A nanobody against a Sporolactobacillus DUF771 domain-containing protein

The starting design is a 119-residue nanobody: QVQLQESGGGLVQAGGSLRLSCAASGTTGSAAVMGWYRQAPGKQREWVAGIFSSGITAYADFVKGRFTISRDNAKNTVFLQMNSLKPEDTAVYYCNRPDSSGPPLGGPWGKGTQVTVSS

Its target is a DUF771 domain-containing protein from Sporolactobacillus, possibly one domain of it: MEQDKTFWNFKDLEQHTGYKYLWLTRNILFRPEWRKKLDADNGGPVFYPRRPGQRWKFIAEPMEQFLKDNFKDLFREAG

Numbering runs sequentially along each chain, not by an antibody scheme. The binder's Val33, Trp47, Phe52, Ala58 and Leu105 gather around target Phe71, several also reaching target Phe75. Its CDR2 loop lies against helical residues, including target His16 and Lys68, while CDR3 meets target Trp23 and the loop from Phe75 to Glu77.

All structures and binding effects here are computed, not measured. Each candidate is made from, and compared with, the best design so far, called the incumbent.

Problem 1. Binder Met34, in CDR1, only grazes target Phe71. Would p.Met34Asp disrupt binding? Solution. Yes, predicted binding weakens, and the incumbent stays. Aspartate still grazes Phe71, but binder Leu105 loses its contact with that ring. Position 34 usually faces a nanobody's core, where a charge may unsettle the loops.

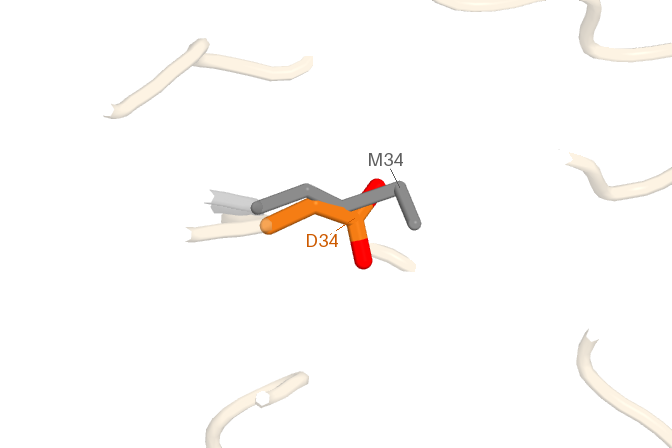
The p.Met34Asp site, with the old side chain gray and the new one orange; target residues, blue in these close-ups, are too distant to appear here. Each close-up shows one of several predicted models, with close polar atoms joined by dashes; the text goes by what most predictions agree on, which may be fewer bonds.

Problem 2. Binder Gly106, in CDR3, lightly brushes target Glu77. How does p.Gly106His affect recognition? Solution. Predicted recognition improves, and this candidate becomes the incumbent. Histidine just reaches target Ala78, while binder Leu105 loses its packing against target Phe71 and its backbone hydrogen bond with Phe75. These contacts do not explain the gain.

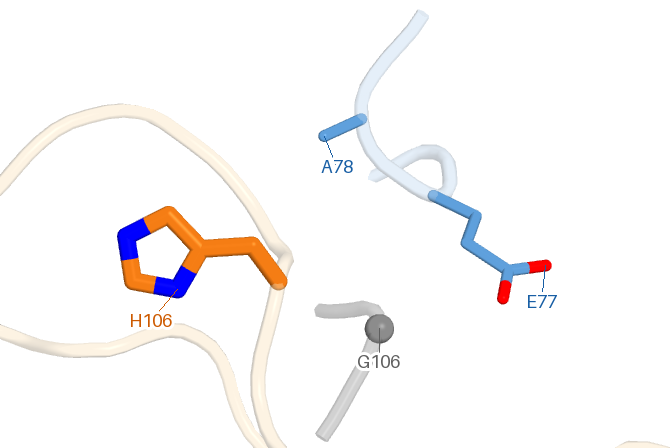
The p.Gly106His swap beside target Glu77 and Ala78.

Problem 3. Binder Thr57, in CDR2, makes marginal contact with target Lys68. Is a colleague right that p.Thr57Trp binds more poorly? Solution. Yes, predicted binding is far poorer. Tryptophan gains no real grip on Lys68, and target Glu77 loses two contacts it has in the incumbent: a salt bridge with binder Arg45 and packing with binder Trp109. The bulky ring may shift how the binder sits.

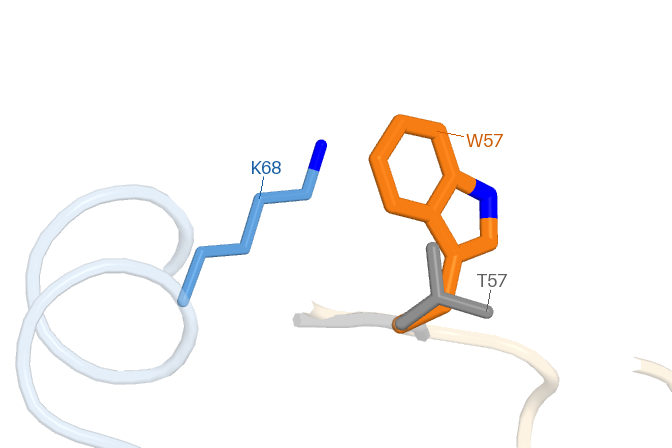
The p.Thr57Trp swap beside target Lys68.

Problem 4. Binder Val33, in CDR1, nestles against target Tyr19, Phe71 and Phe75. Does p.Val33Met give better affinity? Solution. No, predicted affinity is far poorer. No reliable bound arrangement emerges, so the new contacts are unknown. Compact valine probably fits this aromatic cluster better than long, flexible methionine.

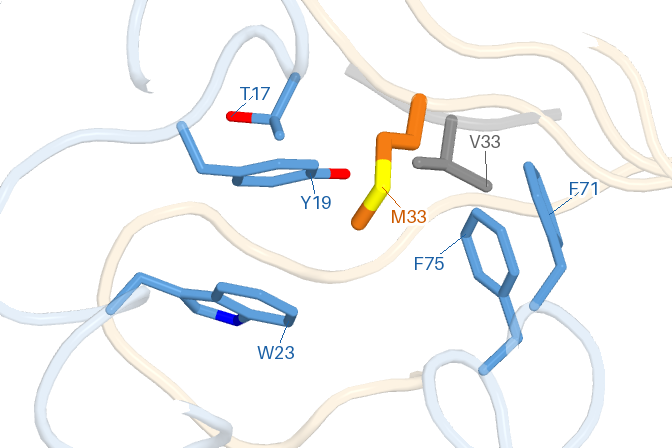
The p.Val33Met swap with target Tyr19, Phe71 and Phe75 among the residues drawn.

Problem 5. Binder Ser54, in CDR2, rests against target His16 and hydrogen-bonds to its backbone. Is binding enhanced by p.Ser54Ala? Solution. No, modelled binding is diminished. Alanine keeps the packing but loses the hydrogen bond, a plausible cost of removing the hydroxyl. Binder Arg45 and Trp109 also let go of target Glu77.

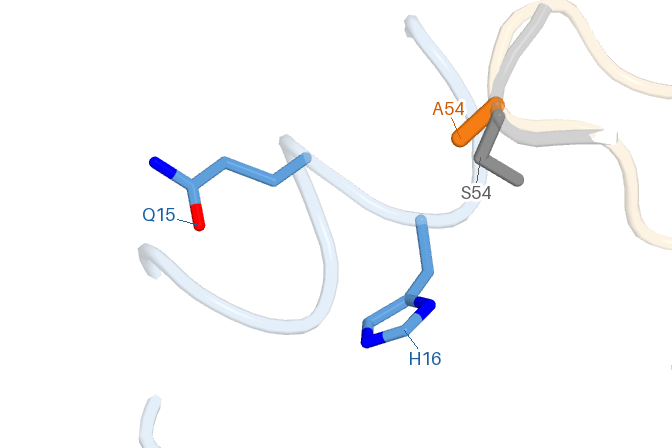
The p.Ser54Ala swap beside target Gln15 and His16.

Problem 6. The incumbent retains Ser54, hydrogen-bonded to target His16. Would p.Ser54Tyr disrupt binding? Solution. Yes, the prediction is severe disruption. Tyrosine lies against target Gln15 and His16, but the hydrogen bond disappears, as do the same two contacts with target Glu77. Extra aromatic surface seems a poor substitute for a close approach to the backbone.

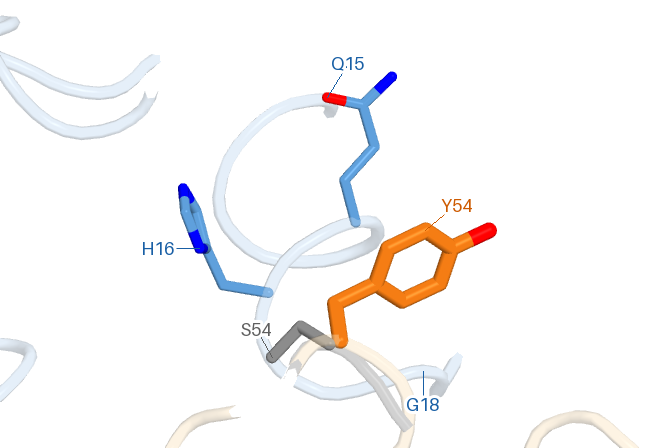
The p.Ser54Tyr swap beside target Gln15, His16 and Gly18.

Problem 7. Binder Phe52, in CDR2, sits against target Thr17, Leu67, Phe71 and Phe75. What does p.Phe52Asp do to recognition? Solution. Predicted recognition suffers greatly. The binder cannot be placed with confidence. A carboxylate would probably give up water here without finding a charged partner in this largely hydrophobic patch.

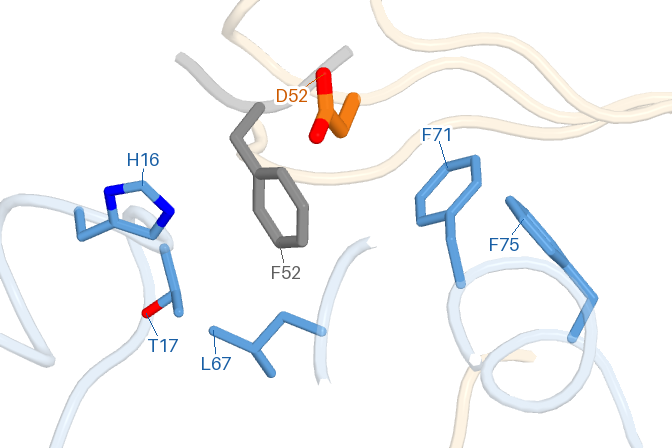
The p.Phe52Asp swap with target His16, Thr17, Leu67, Phe71 and Phe75.

Problem 8. Binder Phe52 still covers the patch around target Leu67 and Phe71. Is it true that p.Phe52Leu binds more poorly? Solution. Yes, far more poorly in the prediction. There is no trustworthy complex to inspect. Leucine is hydrophobic too, so the patch seems to need the ring's size or flat shape as well.

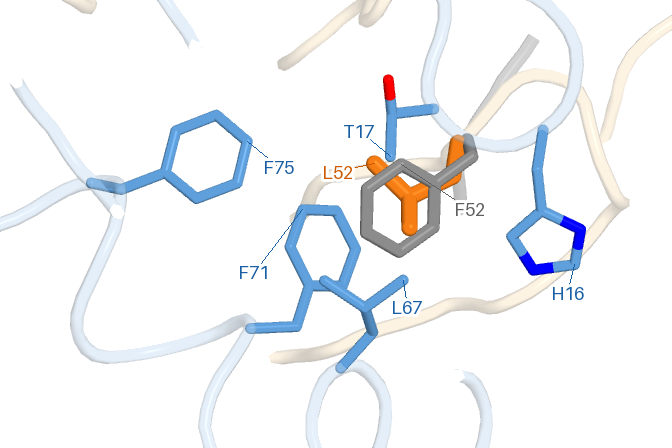
The p.Phe52Leu swap with target His16, Thr17, Leu67, Phe71 and Phe75.

Problem 9. Binder Gly50, in CDR2, scarcely reaches target Phe71. Does p.Gly50Ala improve affinity? Solution. No, computed affinity falls sharply. Alanine does press against Phe71, but binder Val33 loses target Phe75, and binder Arg45 and Trp109 lose target Glu77. Even one methyl group may crowd the space that Phe71 occupies.

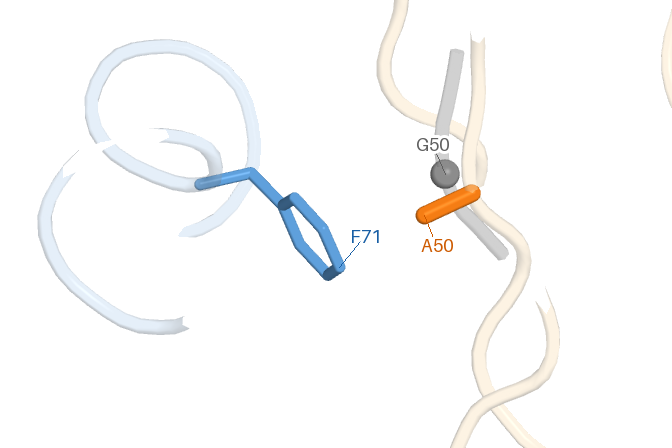
The p.Gly50Ala swap beside target Phe71.

Problem 10. Binder Phe52 spans target Thr17, Leu67, Phe71 and Phe75. Is binding enhanced by p.Phe52Asn? Solution. No, predicted binding is greatly diminished. The bound arrangement is again uncertain. With charged, aliphatic and neutral polar replacements all faring badly, the missing aromatic ring is the likeliest common cause.

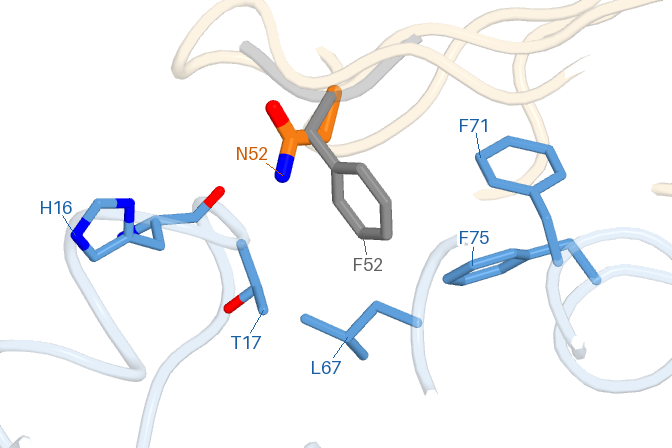
The p.Phe52Asn candidate laid onto the earlier design's pose, with target His16, Thr17, Leu67, Phe71 and Phe75.

Problem 11. In the incumbent's CDR3, Leu105 leans on target Glu77. Would p.Leu105Pro disrupt binding? Solution. Yes, modelled binding is badly disrupted. No dependable placement is found. Proline restricts the backbone and lacks an amide hydrogen, either of which could hinder pairing with the target's loop.

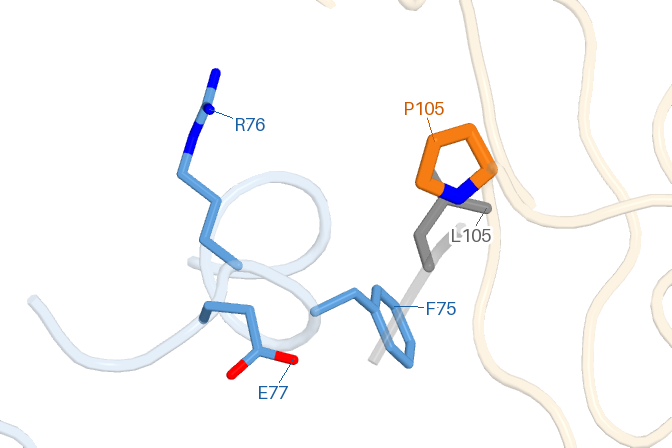
The p.Leu105Pro swap beside target Phe75, Arg76 and Glu77.

Problem 12. Binder Ser100, in CDR3, skims target Trp23. How does recognition respond to p.Ser100Ala? Solution. Predicted recognition suffers. Alanine makes similarly faint contact, while the salt bridge from binder Arg45 to target Glu77 is lost. The hydroxyl may help shape CDR3, though the local contacts give no explanation.

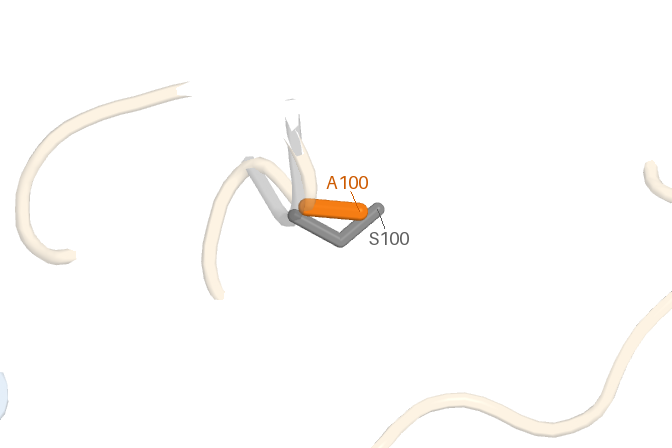
The p.Ser100Ala site, with no target residue near enough to draw.

Problem 13. Binder Ser54 continues to hydrogen-bond to target His16. A colleague expects p.Ser54Arg to bind more poorly; is that so? Solution. Yes, the prediction agrees. Arginine contacts target Gln15 and His16, and binder Ser53 gains a hydrogen bond to the backbone of target Gly18. These apparently fail to offset losing the His16 bond. Binder Arg45 and Trp109 also release target Glu77.

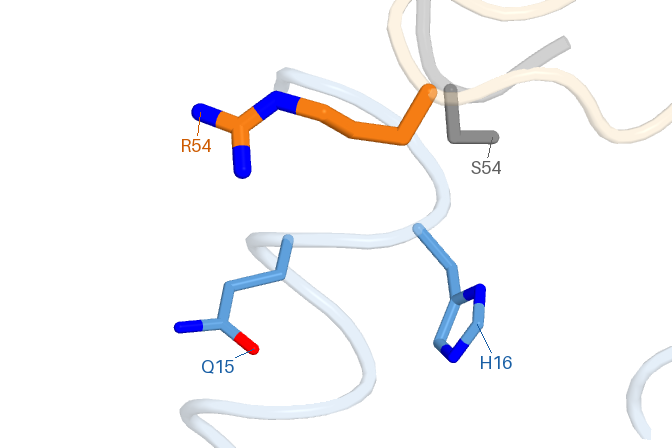
The p.Ser54Arg swap beside target Gln15 and His16.

Problem 14. Binder Ser54 offers target His16 both packing and a hydrogen bond. Does p.Ser54Gly give better affinity? Solution. Yes, predicted affinity is better, and the incumbent becomes p.Ser54Gly + p.Gly106His. Glycine bonds to His16 backbone to backbone, perhaps because its small size and flexibility allow a close approach. Alanine, tyrosine and arginine all lack a hydrogen bond there. Binder Arg45 and Trp109 lose target Glu77 here too, so that loss alone cannot explain the earlier setbacks.

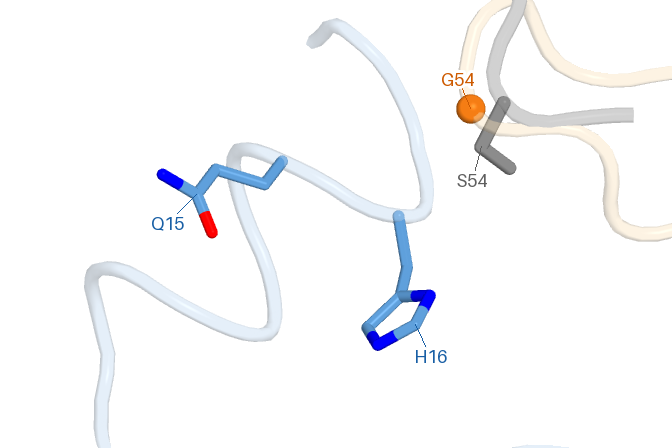
The p.Ser54Gly swap beside target Gln15 and His16.

Problem 15. Binder Pro98, in CDR3, rests on target Phe75. Is binding enhanced by p.Pro98Arg? Solution. No, predicted binding is essentially unaltered, and the swap is not kept. Arginine also lies against Phe75, and binder Ser53 gains a hydrogen bond to the backbone of target Gly18. Arginine's aliphatic stem may stand in for the proline ring.

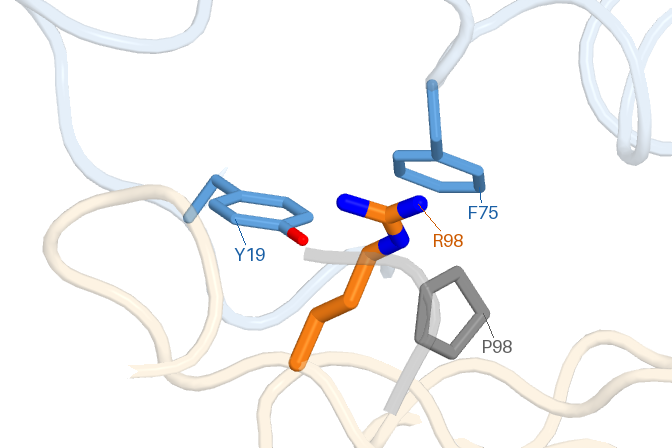
The p.Pro98Arg swap with target Tyr19 and Phe75, the old binder laid onto the new pose.

Problem 16. With Gly54 in the incumbent, binder Val33 contacts target Phe71 and Phe75. Would p.Val33Met disrupt binding in this setting? Solution. Yes, predicted binding weakens. This time the contacts can be read: methionine touches both rings and target Tyr19, but binder Pro98 loses target Phe75. The longer chain may gain its reach at a neighbour's expense.

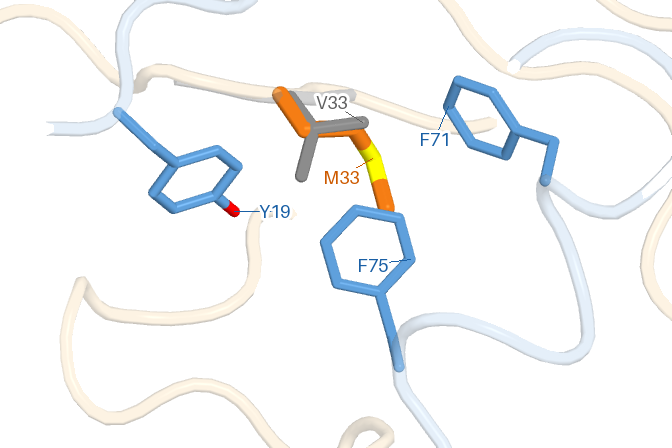
The p.Val33Met swap beside target Tyr19, Phe71 and Phe75.

Problem 17. Binder Pro104, in CDR3, now only brushes target Phe75 and Arg76. What is the effect of p.Pro104Tyr on recognition? Solution. Predicted recognition improves, and the swap is kept. Tyrosine hydrogen-bonds to target Arg76 and lies against Arg76 and Ala78. Binder Pro103 gains contact with target Trp23 and a backbone hydrogen bond with Arg76, while binder Arg45 regains its salt bridge with target Glu77. Both the new side chain and release from proline's constraint may help CDR3 settle along the loop.

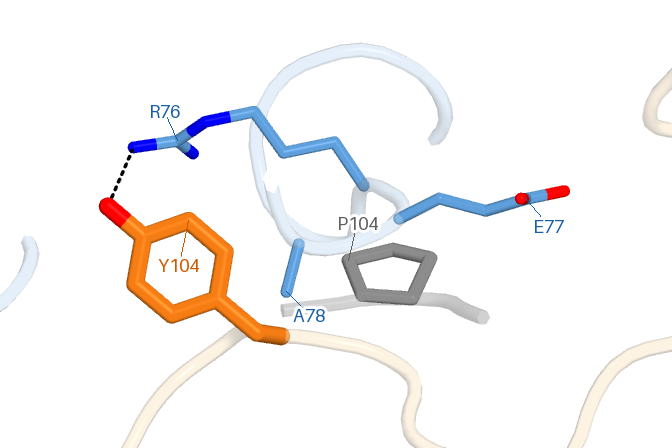
The p.Pro104Tyr swap with target Arg76, Glu77 and Ala78, the old binder laid onto the new pose.

The best design overall is p.Ser54Gly + p.Pro104Tyr + p.Gly106His, which has a confidently modelled interface and is predicted to bind far better than the start: QVQLQESGGGLVQAGGSLRLSCAASGTTGSAAVMGWYRQAPGKQREWVAGIFSGGITAYADFVKGRFTISRDNAKNTVFLQMNSLKPEDTAVYYCNRPDSSGPYLHGPWGKGTQVTVSS

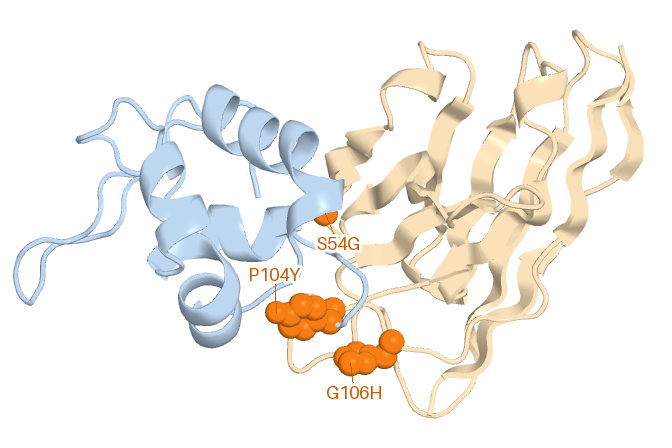
The whole final complex, with the target pale blue, the binder pale orange and side chains that differ from the start as orange spheres.

For this target, the predictions favor a closely fitted hydrophobic centre over its Phe71 and Phe75: an aromatic ring at binder position 52, compact valine at 33 and no side chain at 50. Binder Trp47, Ile56 and Ala58 add packing but are untested, and position 98 accepts proline or arginine.

At the edges, they favor backbone hydrogen bonds, from binder Gly54 to target His16 and from binder Pro103 and Leu105 to the target's Arg76 to Ala78 loop. Tyrosine at binder position 104 adds packing and a hydrogen bond, while His106 and Ser100 are preferred for less clear reasons. On the binder, they argue against removing the ring at 52, adding bulk at 33, 50, 54 or 57, and placing alanine at 54, aspartate at 34 or proline at 105.